Designing a nanobody against a colicin E3/pyocin S6 family cytotoxin

A glutamate on a strand of the target, a colicin E3/pyocin S6 family cytotoxin from the Terrabacteria group, draws several side chains of the starting nanobody around it. Every structure and binding outcome here comes from a model's prediction, and none from an assay.

Target: MTHQLVNEAKANSESAGSRSTGYKPPPKSLESFPNAKVAPRKTPVQGGGGLRKRWKDPKGNIYEWDSQHGAVEKYNKNGKHLGEYDSVTGEQTKPADGTRKVEK

Starting nanobody: QVQLQESGGGLVQAGGSLRLSCAASGGTFSIYAMGWFRQAPGKEREFVAASYWKSGRTYYADSVRGRFTISRDNAKNTVYLEMNSLKPEDTAVYYCAAVEAPGDAIDSEDPYLFWGQGTQVTVSS

In silico complex, binder last:
């Protein structure tokens, strides 16, 4: 899907033909988090239309797919945010945000 | 076992620069990331910077972003911390540390299993 809405590109104007959507589909499993298993979804997708894919590991950590960034958001067993991670490499890509929480 | 040895600490005037080194030996192929922490007298040890071994992605504490640069030399199993525009509040013992496994917060002490003895950095005003 090519999308041509962008008007911020006026200053740049150049790469409009290569613009893609922001949606990144969830993987079936988290390659660098092999003990995380699919779990019941709880968190609404921003803008509606469903719930975020979720996994949990034996320690109770919660992983939710961020389809905008193509990464997992990690939360502790109490739903407190622990950062954003690349699901394949396991590398932390964004720090924990103490204001973010999800339902257990 | 991975063993870590820091070097390059010393006394420097405010506004000056230092370069710290940390050589890893004894099992370096298992290293996932290496980082620097520091501890000032009477304070908790705090994260400074980290570099992922394979990708080279870097991660900095806000207090040092733009002044400090972490780099790695995979061939020498060494990480470096170039510290510029040093301030008296940068005075601390600096510790090198290593992570073996993915998936944990790189800016927390928890995933770091191997630690050096530390090297003193003193910034005079």
């Amino acid at each position: 899907m090519t999308h041509q809405l962008v008007n911020e590109a006026k200053a740049n104007s150049e790469s409009a033909g290569s613009r893609s959507t922001g949606y990144k589909p969830p993987p079936k499993s988290l390659e660098s988090f092999p003990n995380a298993k699919v779990a019941p979804r709880k968190t609404p997708v921003q803008g509606g239309g469903g719930l975020r894919k979720r996994w949990k590991d034996p320690k109770g950590n919660i992983y939710e797919w961020d389809s905008q960034h193509g990464a997992v958001e990690k939360y502790n067993k109490n739903g407190k945010h622990l950062g954003e991670y690349d699901s394949v490499t396991g590398e932390q890509t964004k720090p924990a945000d103490g204001t973010r929480k999800v339902e257990k | 076992q991975v063993q870590l040895q820091e070097s390059g600490g010393g006394l420097v005037q405010a506004g000056g620069s230092l370069r710290l080194s940390c050589a890893a030996s004894g099992g370096t192929f298992s290293i996932y990331a290496m980082g620097w922490f520091r501890q000032a007298p009477g304070k908790e040890r705090e994260f400074v910077a980290a570099s992922y071994w394979k990708s080279g992605r870097t991660y900095y504490a806000d207090s040092v972003r733009g002044r400090f640069t972490i780099s790695r030399d995979n061939a020498k199993n060494t990480v470096y911390l170039e510290m510029n525009s040093l301030k008296p509040e940068d005075t601390a013992v600096y510790y090198c540390a290593a992570v073996e496994a993915p998936g944990d917060a790189i800016d927390s002490e928890d995933p770091y299993l191997f630690w050096g003895q530390g090297t003193q950095v003193t910034v005079s005003s």

Numbering runs sequentially along each chain, not by an antibody scheme. That glutamate is E91; the target's K74, Y85, G90 and Q92 also lie in strands, and its S32, F33 and T89 in loops. Each mutant is made from the best design so far, the parent sequence. Changed residues always belong to the binder, and their contact partners to the target.

1. Problem: In CDR2, S55 hydrogen-bonds to E91. In CDR3, the backbone of G103 bonds to K74 and G90, and that of I106 to Q92. Would S55H, G103M and I106H be a gain or a loss for binding? Solution: A large predicted loss, with no reliable pose. Methionine may crowd the close backbone approach that glycine allows, though no change is isolated.

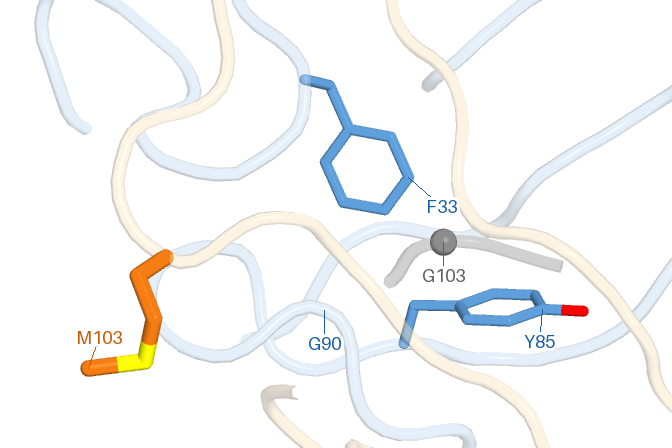
G103M overlaid on the parent pose near F33, Y85 and G90, with the old side chain gray, the new orange and target residues blue. Each close-up shows one of several predicted models, with close polar atoms joined by dashes; the discussion ignores those that don't recur across predictions.

2. Problem: R57 in CDR2 forms a salt bridge with E91. Does R57Y affect binding? Solution: It seems to: predicted binding weakens greatly, and the model cannot place the binder confidently. Tyrosine has no positive charge, so losing the salt bridge is the likely cause.

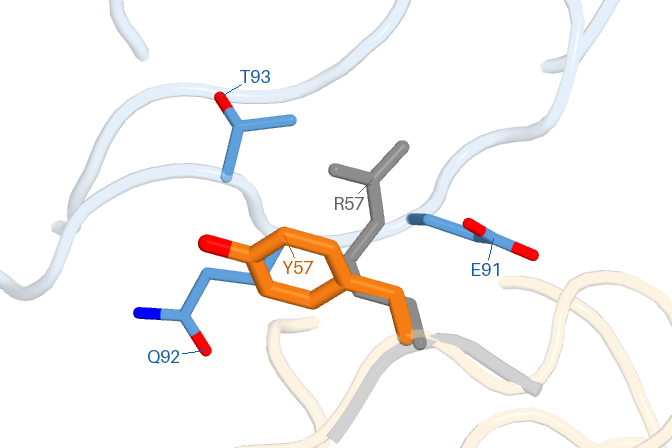
R57Y overlaid on the parent pose near E91, Q92 and T93.

3. Problem: V99 and A101 in CDR3 make no lasting target contact. Would V99P with A101Q tighten or loosen the grip? Solution: Loosen it, the model predicts, leaving the pose uncertain. Contacts don't explain this; proline might distort the loop.

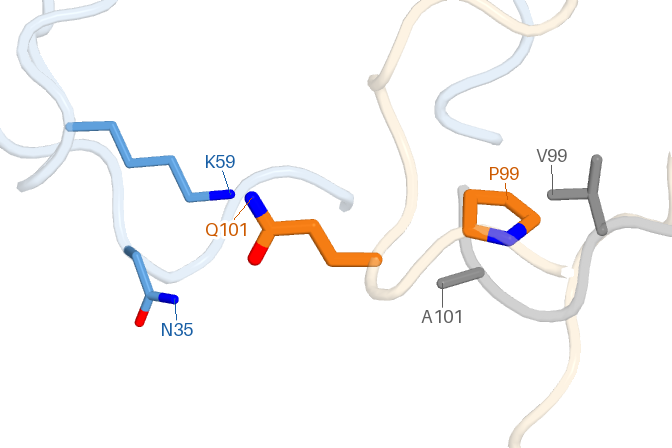
V99P and A101Q with the target's N35 and K59.

4. Problem: G103, A105 and I106 use their backbones to bond to K74 and G90, Y85, and Q92 respectively. Which binds more tightly, the G103L, A105Y, I106L mutant or the parent sequence? Solution: The parent, by a wide computed margin. The mutant finds no dependable pose, perhaps because added bulk holds CDR3 off the target's strands.

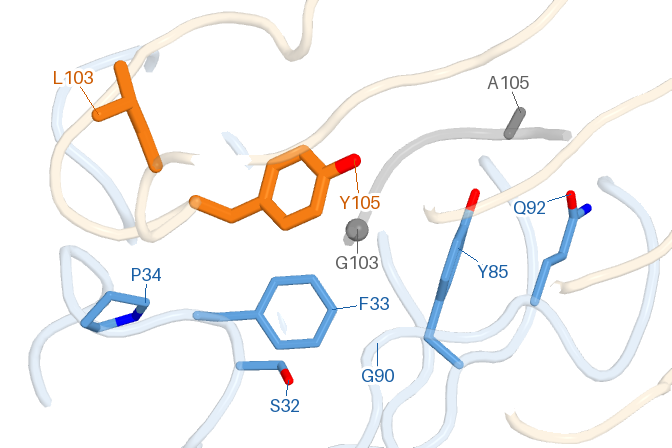
G103L and A105Y overlaid on the parent pose near F33, Y85, G90 and Q92.

5. Problem: Y52 in CDR2 rests against E91 and bonds to the Q92 backbone, R57 pairs with E91, and G103 bonds to K74 and G90. Are Y52L, R57K and G103Y a gain or a loss? Solution: A heavy predicted loss, without a trustworthy pose. Lysine keeps the charge, but the missing hydroxyl at 52 or the ring at 103 could each be responsible.

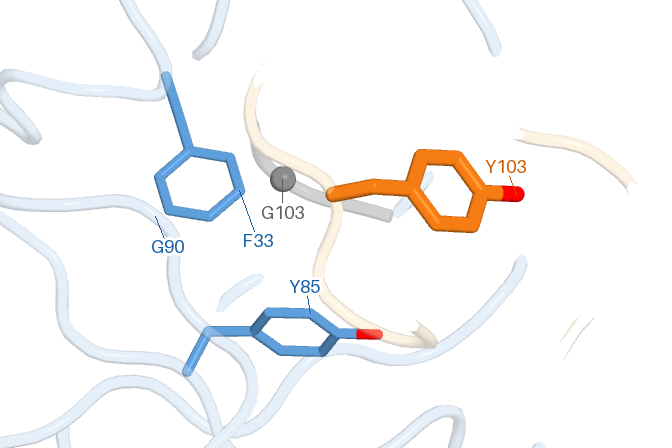
G103Y overlaid on the parent pose near F33, Y85 and G90.

6. Problem: S55 bonds to E91, while D107 in CDR3 grazes Q92 and P95. Do S55K and D107H affect binding? Solution: Apparently: modelled binding falls sharply, and no clear pose emerges. Lysine complements glutamate in charge but may be too long for serine's place; D107H could also contribute.

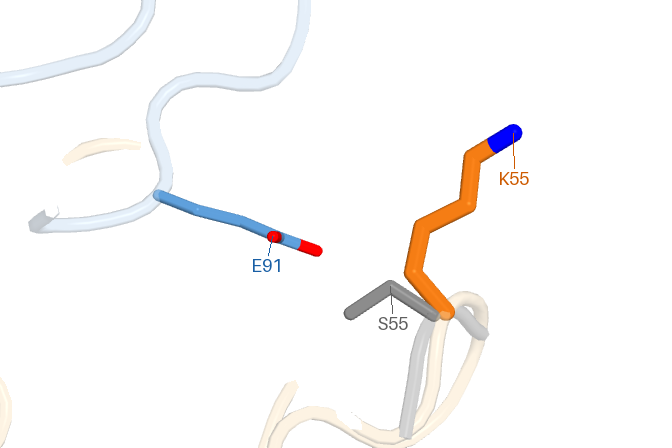
S55K overlaid on the parent pose beside E91.

7. Problem: R57 and D104 form salt bridges with E91 and K74 respectively, and G103 bonds to K74 and G90. Would R57N, G103L and D104Y tighten or loosen the grip? Solution: Loosen it greatly, as computed, with the placement unresolved. Losing the arginine may suffice, as mutant 2 suggests, so this says little about 104.

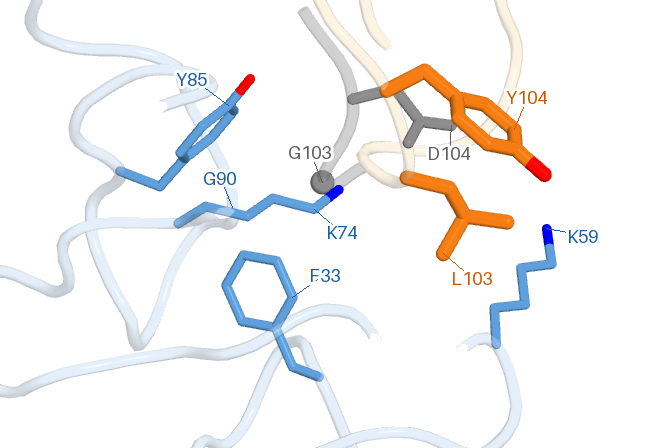
G103L and D104Y overlaid on the parent pose near F33, K74, Y85 and G90.

8. Problem: S55 bonds to E91, and the I106 backbone to Q92. Which binds more tightly, the S55G, I106M mutant or the parent sequence? Solution: The parent is predicted to, by far; the mutant has no convincing pose. Glycine removes a hydroxyl that serves E91, a plausible cause, though methionine's part is unknown.

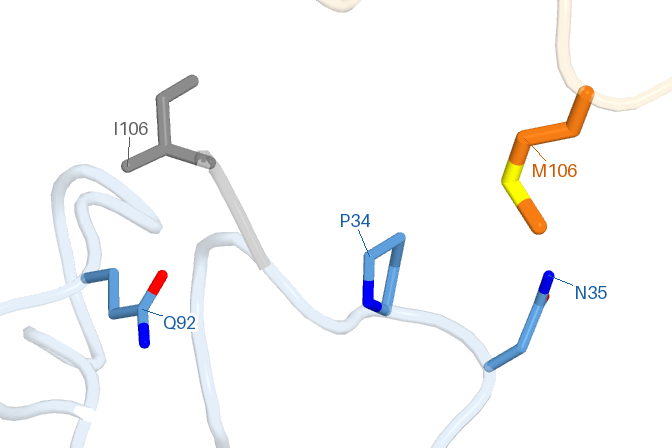
I106M overlaid on the parent pose near P34, N35 and Q92.

9. Problem: D104 in CDR3 forms a salt bridge with K74. Would D104V be a gain or a loss? Solution: A predicted gain, and this becomes the parent sequence. Valine only brushes Y85 and Q92. The salt bridge may not have repaid the cost of stripping water from aspartate.

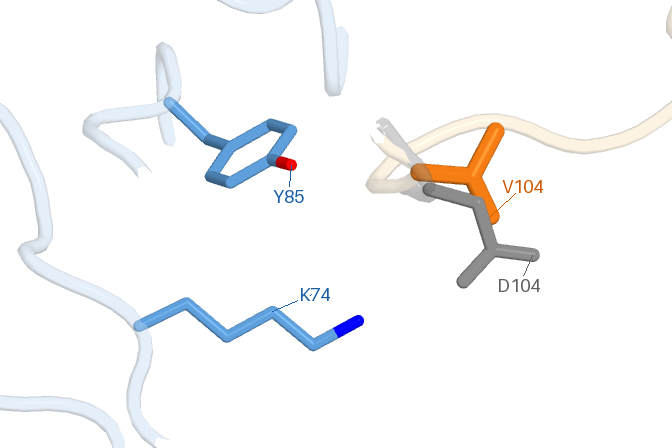
D104V beside K74 and Y85.

10. Problem: Y32 in CDR1 bonds to the backbones of T89, G90 and E91, the A105 backbone bonds to Y85, and D107 grazes Q92 and P95. Do Y32H, A105P and D107A affect binding? Solution: They seem to: predicted binding improves, and all three carry forward. H32 bonds to the G90 backbone and lies against G90 and E91, P105 skims Y85 and Q92, and A107 makes no lasting contact. The binder's R57 gains a bond to the Q92 backbone, while its Y59 and I106 lose their packing and bond, respectively, with Q92. Proline may stiffen CDR3 usefully, but credit cannot be assigned.

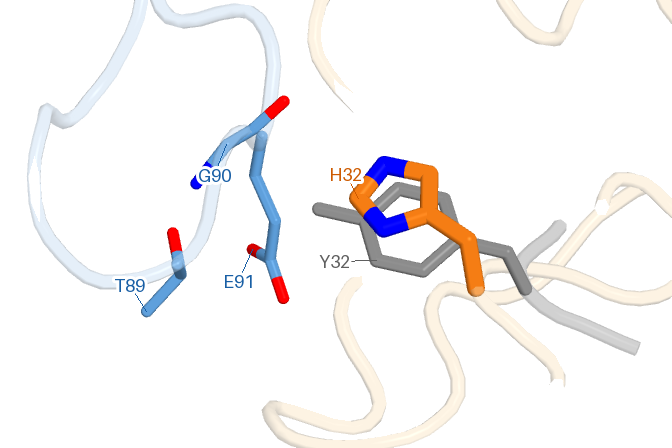
Y32H beside T89, G90 and E91.

11. Problem: H32 contacts G90 and E91, Y52 contacts E91 and Q92, and G103 bonds to K74 and G90. Would H32P, Y52R and G103R tighten or loosen the grip? Solution: Loosen it severely, by prediction, with no credible pose. Proline cannot reproduce histidine's hydrogen bond, and arginine at 103 may be too bulky.

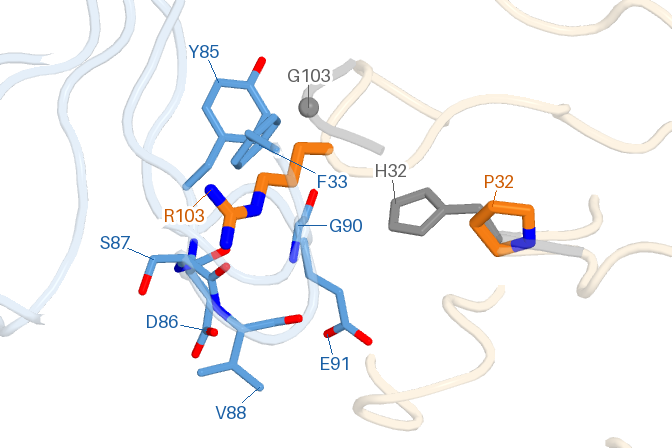
H32P and G103R overlaid on the parent pose near F33, Y85, G90 and E91.

12. Problem: A107 has no steady partner on the target. Which binds more tightly, the A107D mutant or the parent sequence? Solution: The mutant, the model predicts, so the restored aspartate is kept. It makes no steady contact either, leaving the gain unexplained.

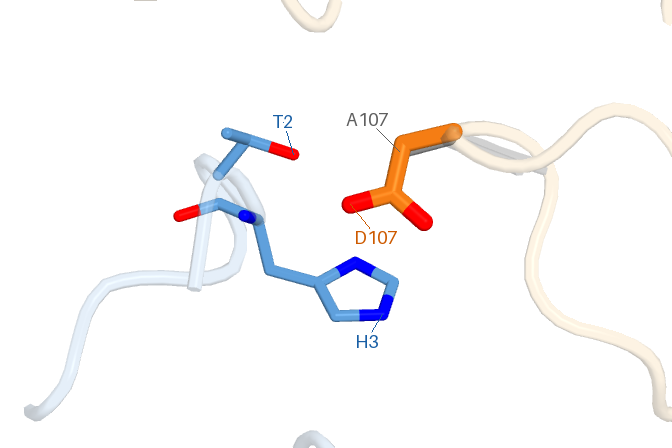
A107D with the target's T2 and H3, the old binder overlaid on the new pose.

13. Problem: Y52 lies against E91 and bonds to the Q92 backbone. Would Y52F be a gain or a loss? Solution: A predicted loss. Phenylalanine rests on E91 and Q92 but lacks the bond. The binder's Y59 and I106 regain their Q92 contacts, while R57 loses its Q92 bond, H32 its packing with G90, and P102 its packing with F33. The hydroxyl probably helps set the pose.

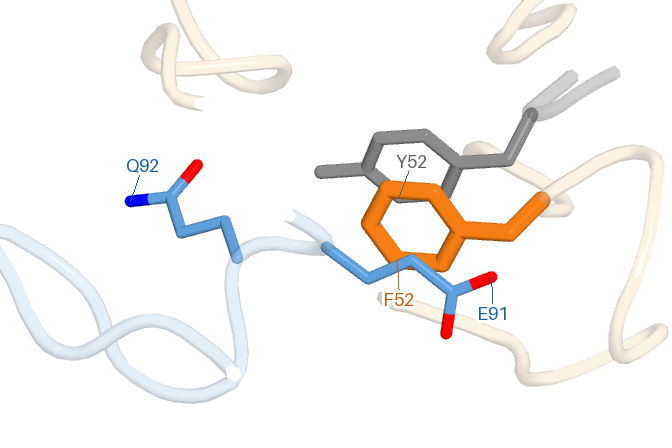
Y52F beside E91 and Q92.

14. Problem: P102 in CDR3 nestles against S32, F33 and G90, while D107 has no steady contact. Do P102Y and D107N affect binding? Solution: Evidently: computed binding weakens greatly. Y102 keeps S32 and G90 but loses F33, N107 finds no partner, and the binder's H32 stops packing against G90. The ring may fit poorly, or the charge at 107 may be missed.

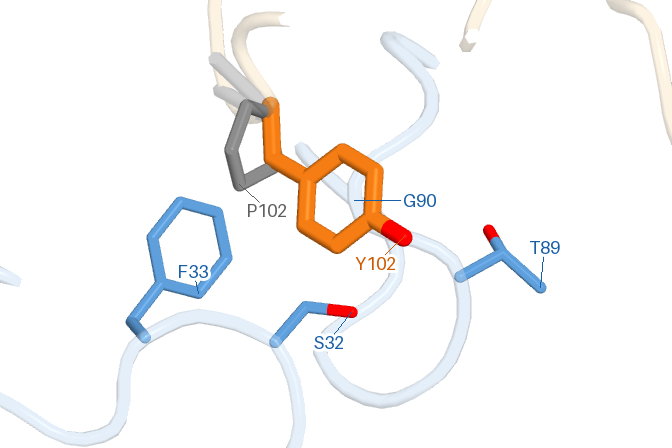
P102Y among S32, F33, T89 and G90.

15. Problem: K54 in CDR2 grazes E91, R57 holds E91 and the Q92 backbone, and V104 brushes Y85. Would K54V, R57N and V104W tighten or loosen the grip? Solution: Loosen it greatly, in the model. V54 loses touch, N57 only hydrogen-bonds to E91, and W104 skims N61, K74, L82, Y85 and Q92. The binder's I106 regains its Q92 bond, and its P102 leaves F33. Light contacts probably cannot replace the salt bridge.

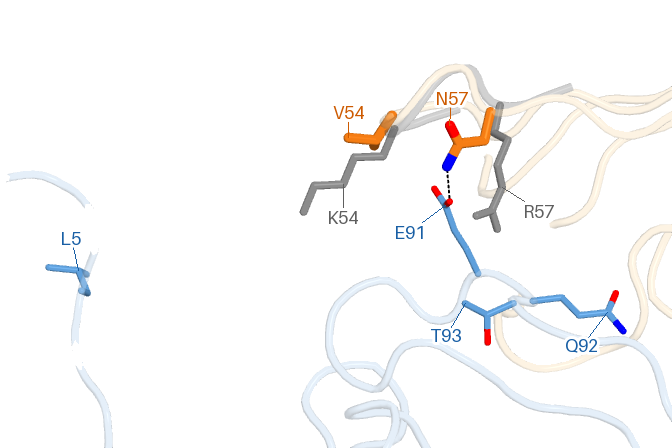
K54V and R57N with L5, E91, Q92 and T93.

16. Problem: Y59 in CDR2 grazes Q92, P102 sits against S32, F33 and G90, and D107 has no steady contact. Which binds more tightly, the Y59R, P102G, D107P mutant or the parent sequence? Solution: The parent, by a large predicted margin; the mutant's pose is uncertain. Adding a glycine and moving a proline may reshape CDR3, though Y59R could also matter.

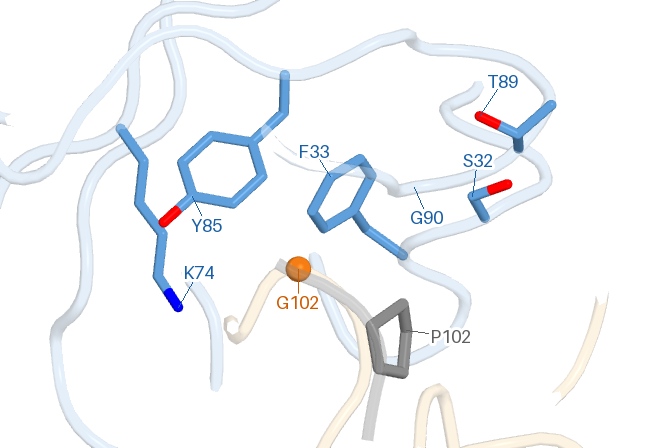
P102G near S32, F33, K74, Y85 and G90.

17. Problem: Y59 grazes Q92, and P102 contacts S32, F33 and G90. Would Y59V with P102K be a gain or a loss? Solution: A predicted gain, and both changes are kept. V59 makes no steady contact and K102 lies against S32 alone. These reduced contacts don't explain the improvement, and neither change is isolated.

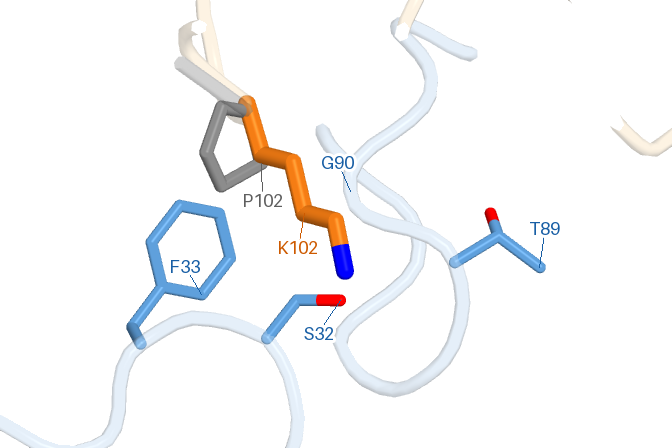
P102K near S32, F33, T89 and G90.

18. Problem: Y52 still rests on E91 and bonds to the Q92 backbone. Does Y52F affect binding in this parent sequence? Solution: It seems to: predicted binding weakens. F52 contacts E91 and Q92 without the bond; the binder's I106 regains its Q92 bond, and its K102 leaves S32. This again points to the hydroxyl.

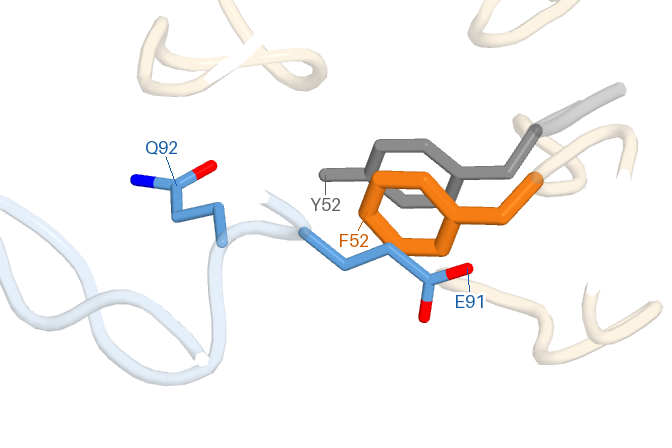
Y52F in this parent sequence, beside E91 and Q92.

The best design is mutant 17, carrying Y32H, Y59V, P102K, D104V and A105P. It is predicted to bind far better than the start, with a confidently modelled interface.

Final nanobody: QVQLQESGGGLVQAGGSLRLSCAASGGTFSIHAMGWFRQAPGKEREFVAASYWKSGRTVYADSVRGRFTISRDNAKNTVYLEMNSLKPEDTAVYYCAAVEAKGVPIDSEDPYLFWGQGTQVTVSS

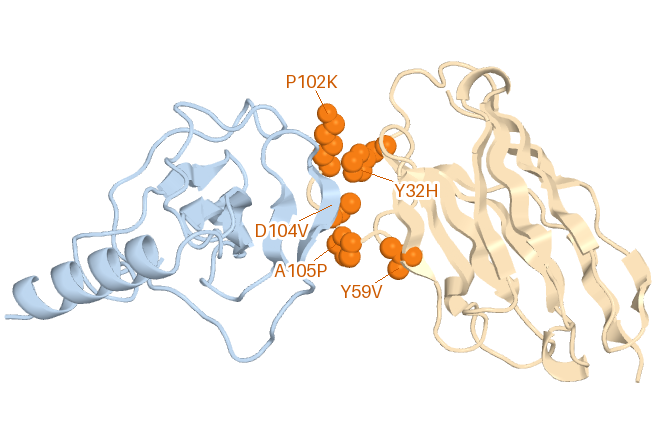
The final complex, target pale blue and binder pale orange, with side chains that differ from the start as orange spheres.

The predictions favor a binder whose CDR2 surrounds the target's E91: tyrosine at 52, resting on E91 and bonding to the Q92 backbone; serine at 55 for a hydrogen bond; and arginine at 57 for a salt bridge and another bond to Q92. In CDR3, they favor glycine at 103, whose backbone meets the target's K74 and G90, and valine over aspartate at 104. Lysine at 102, against the target's S32, is accepted, and aspartate beats alanine at 107 without a steady contact. They disfavor losing the hydroxyl at 52 or the arginine at 57. Replacing S55 or adding bulk at 103 also looks best avoided, though those changes are only tested alongside others.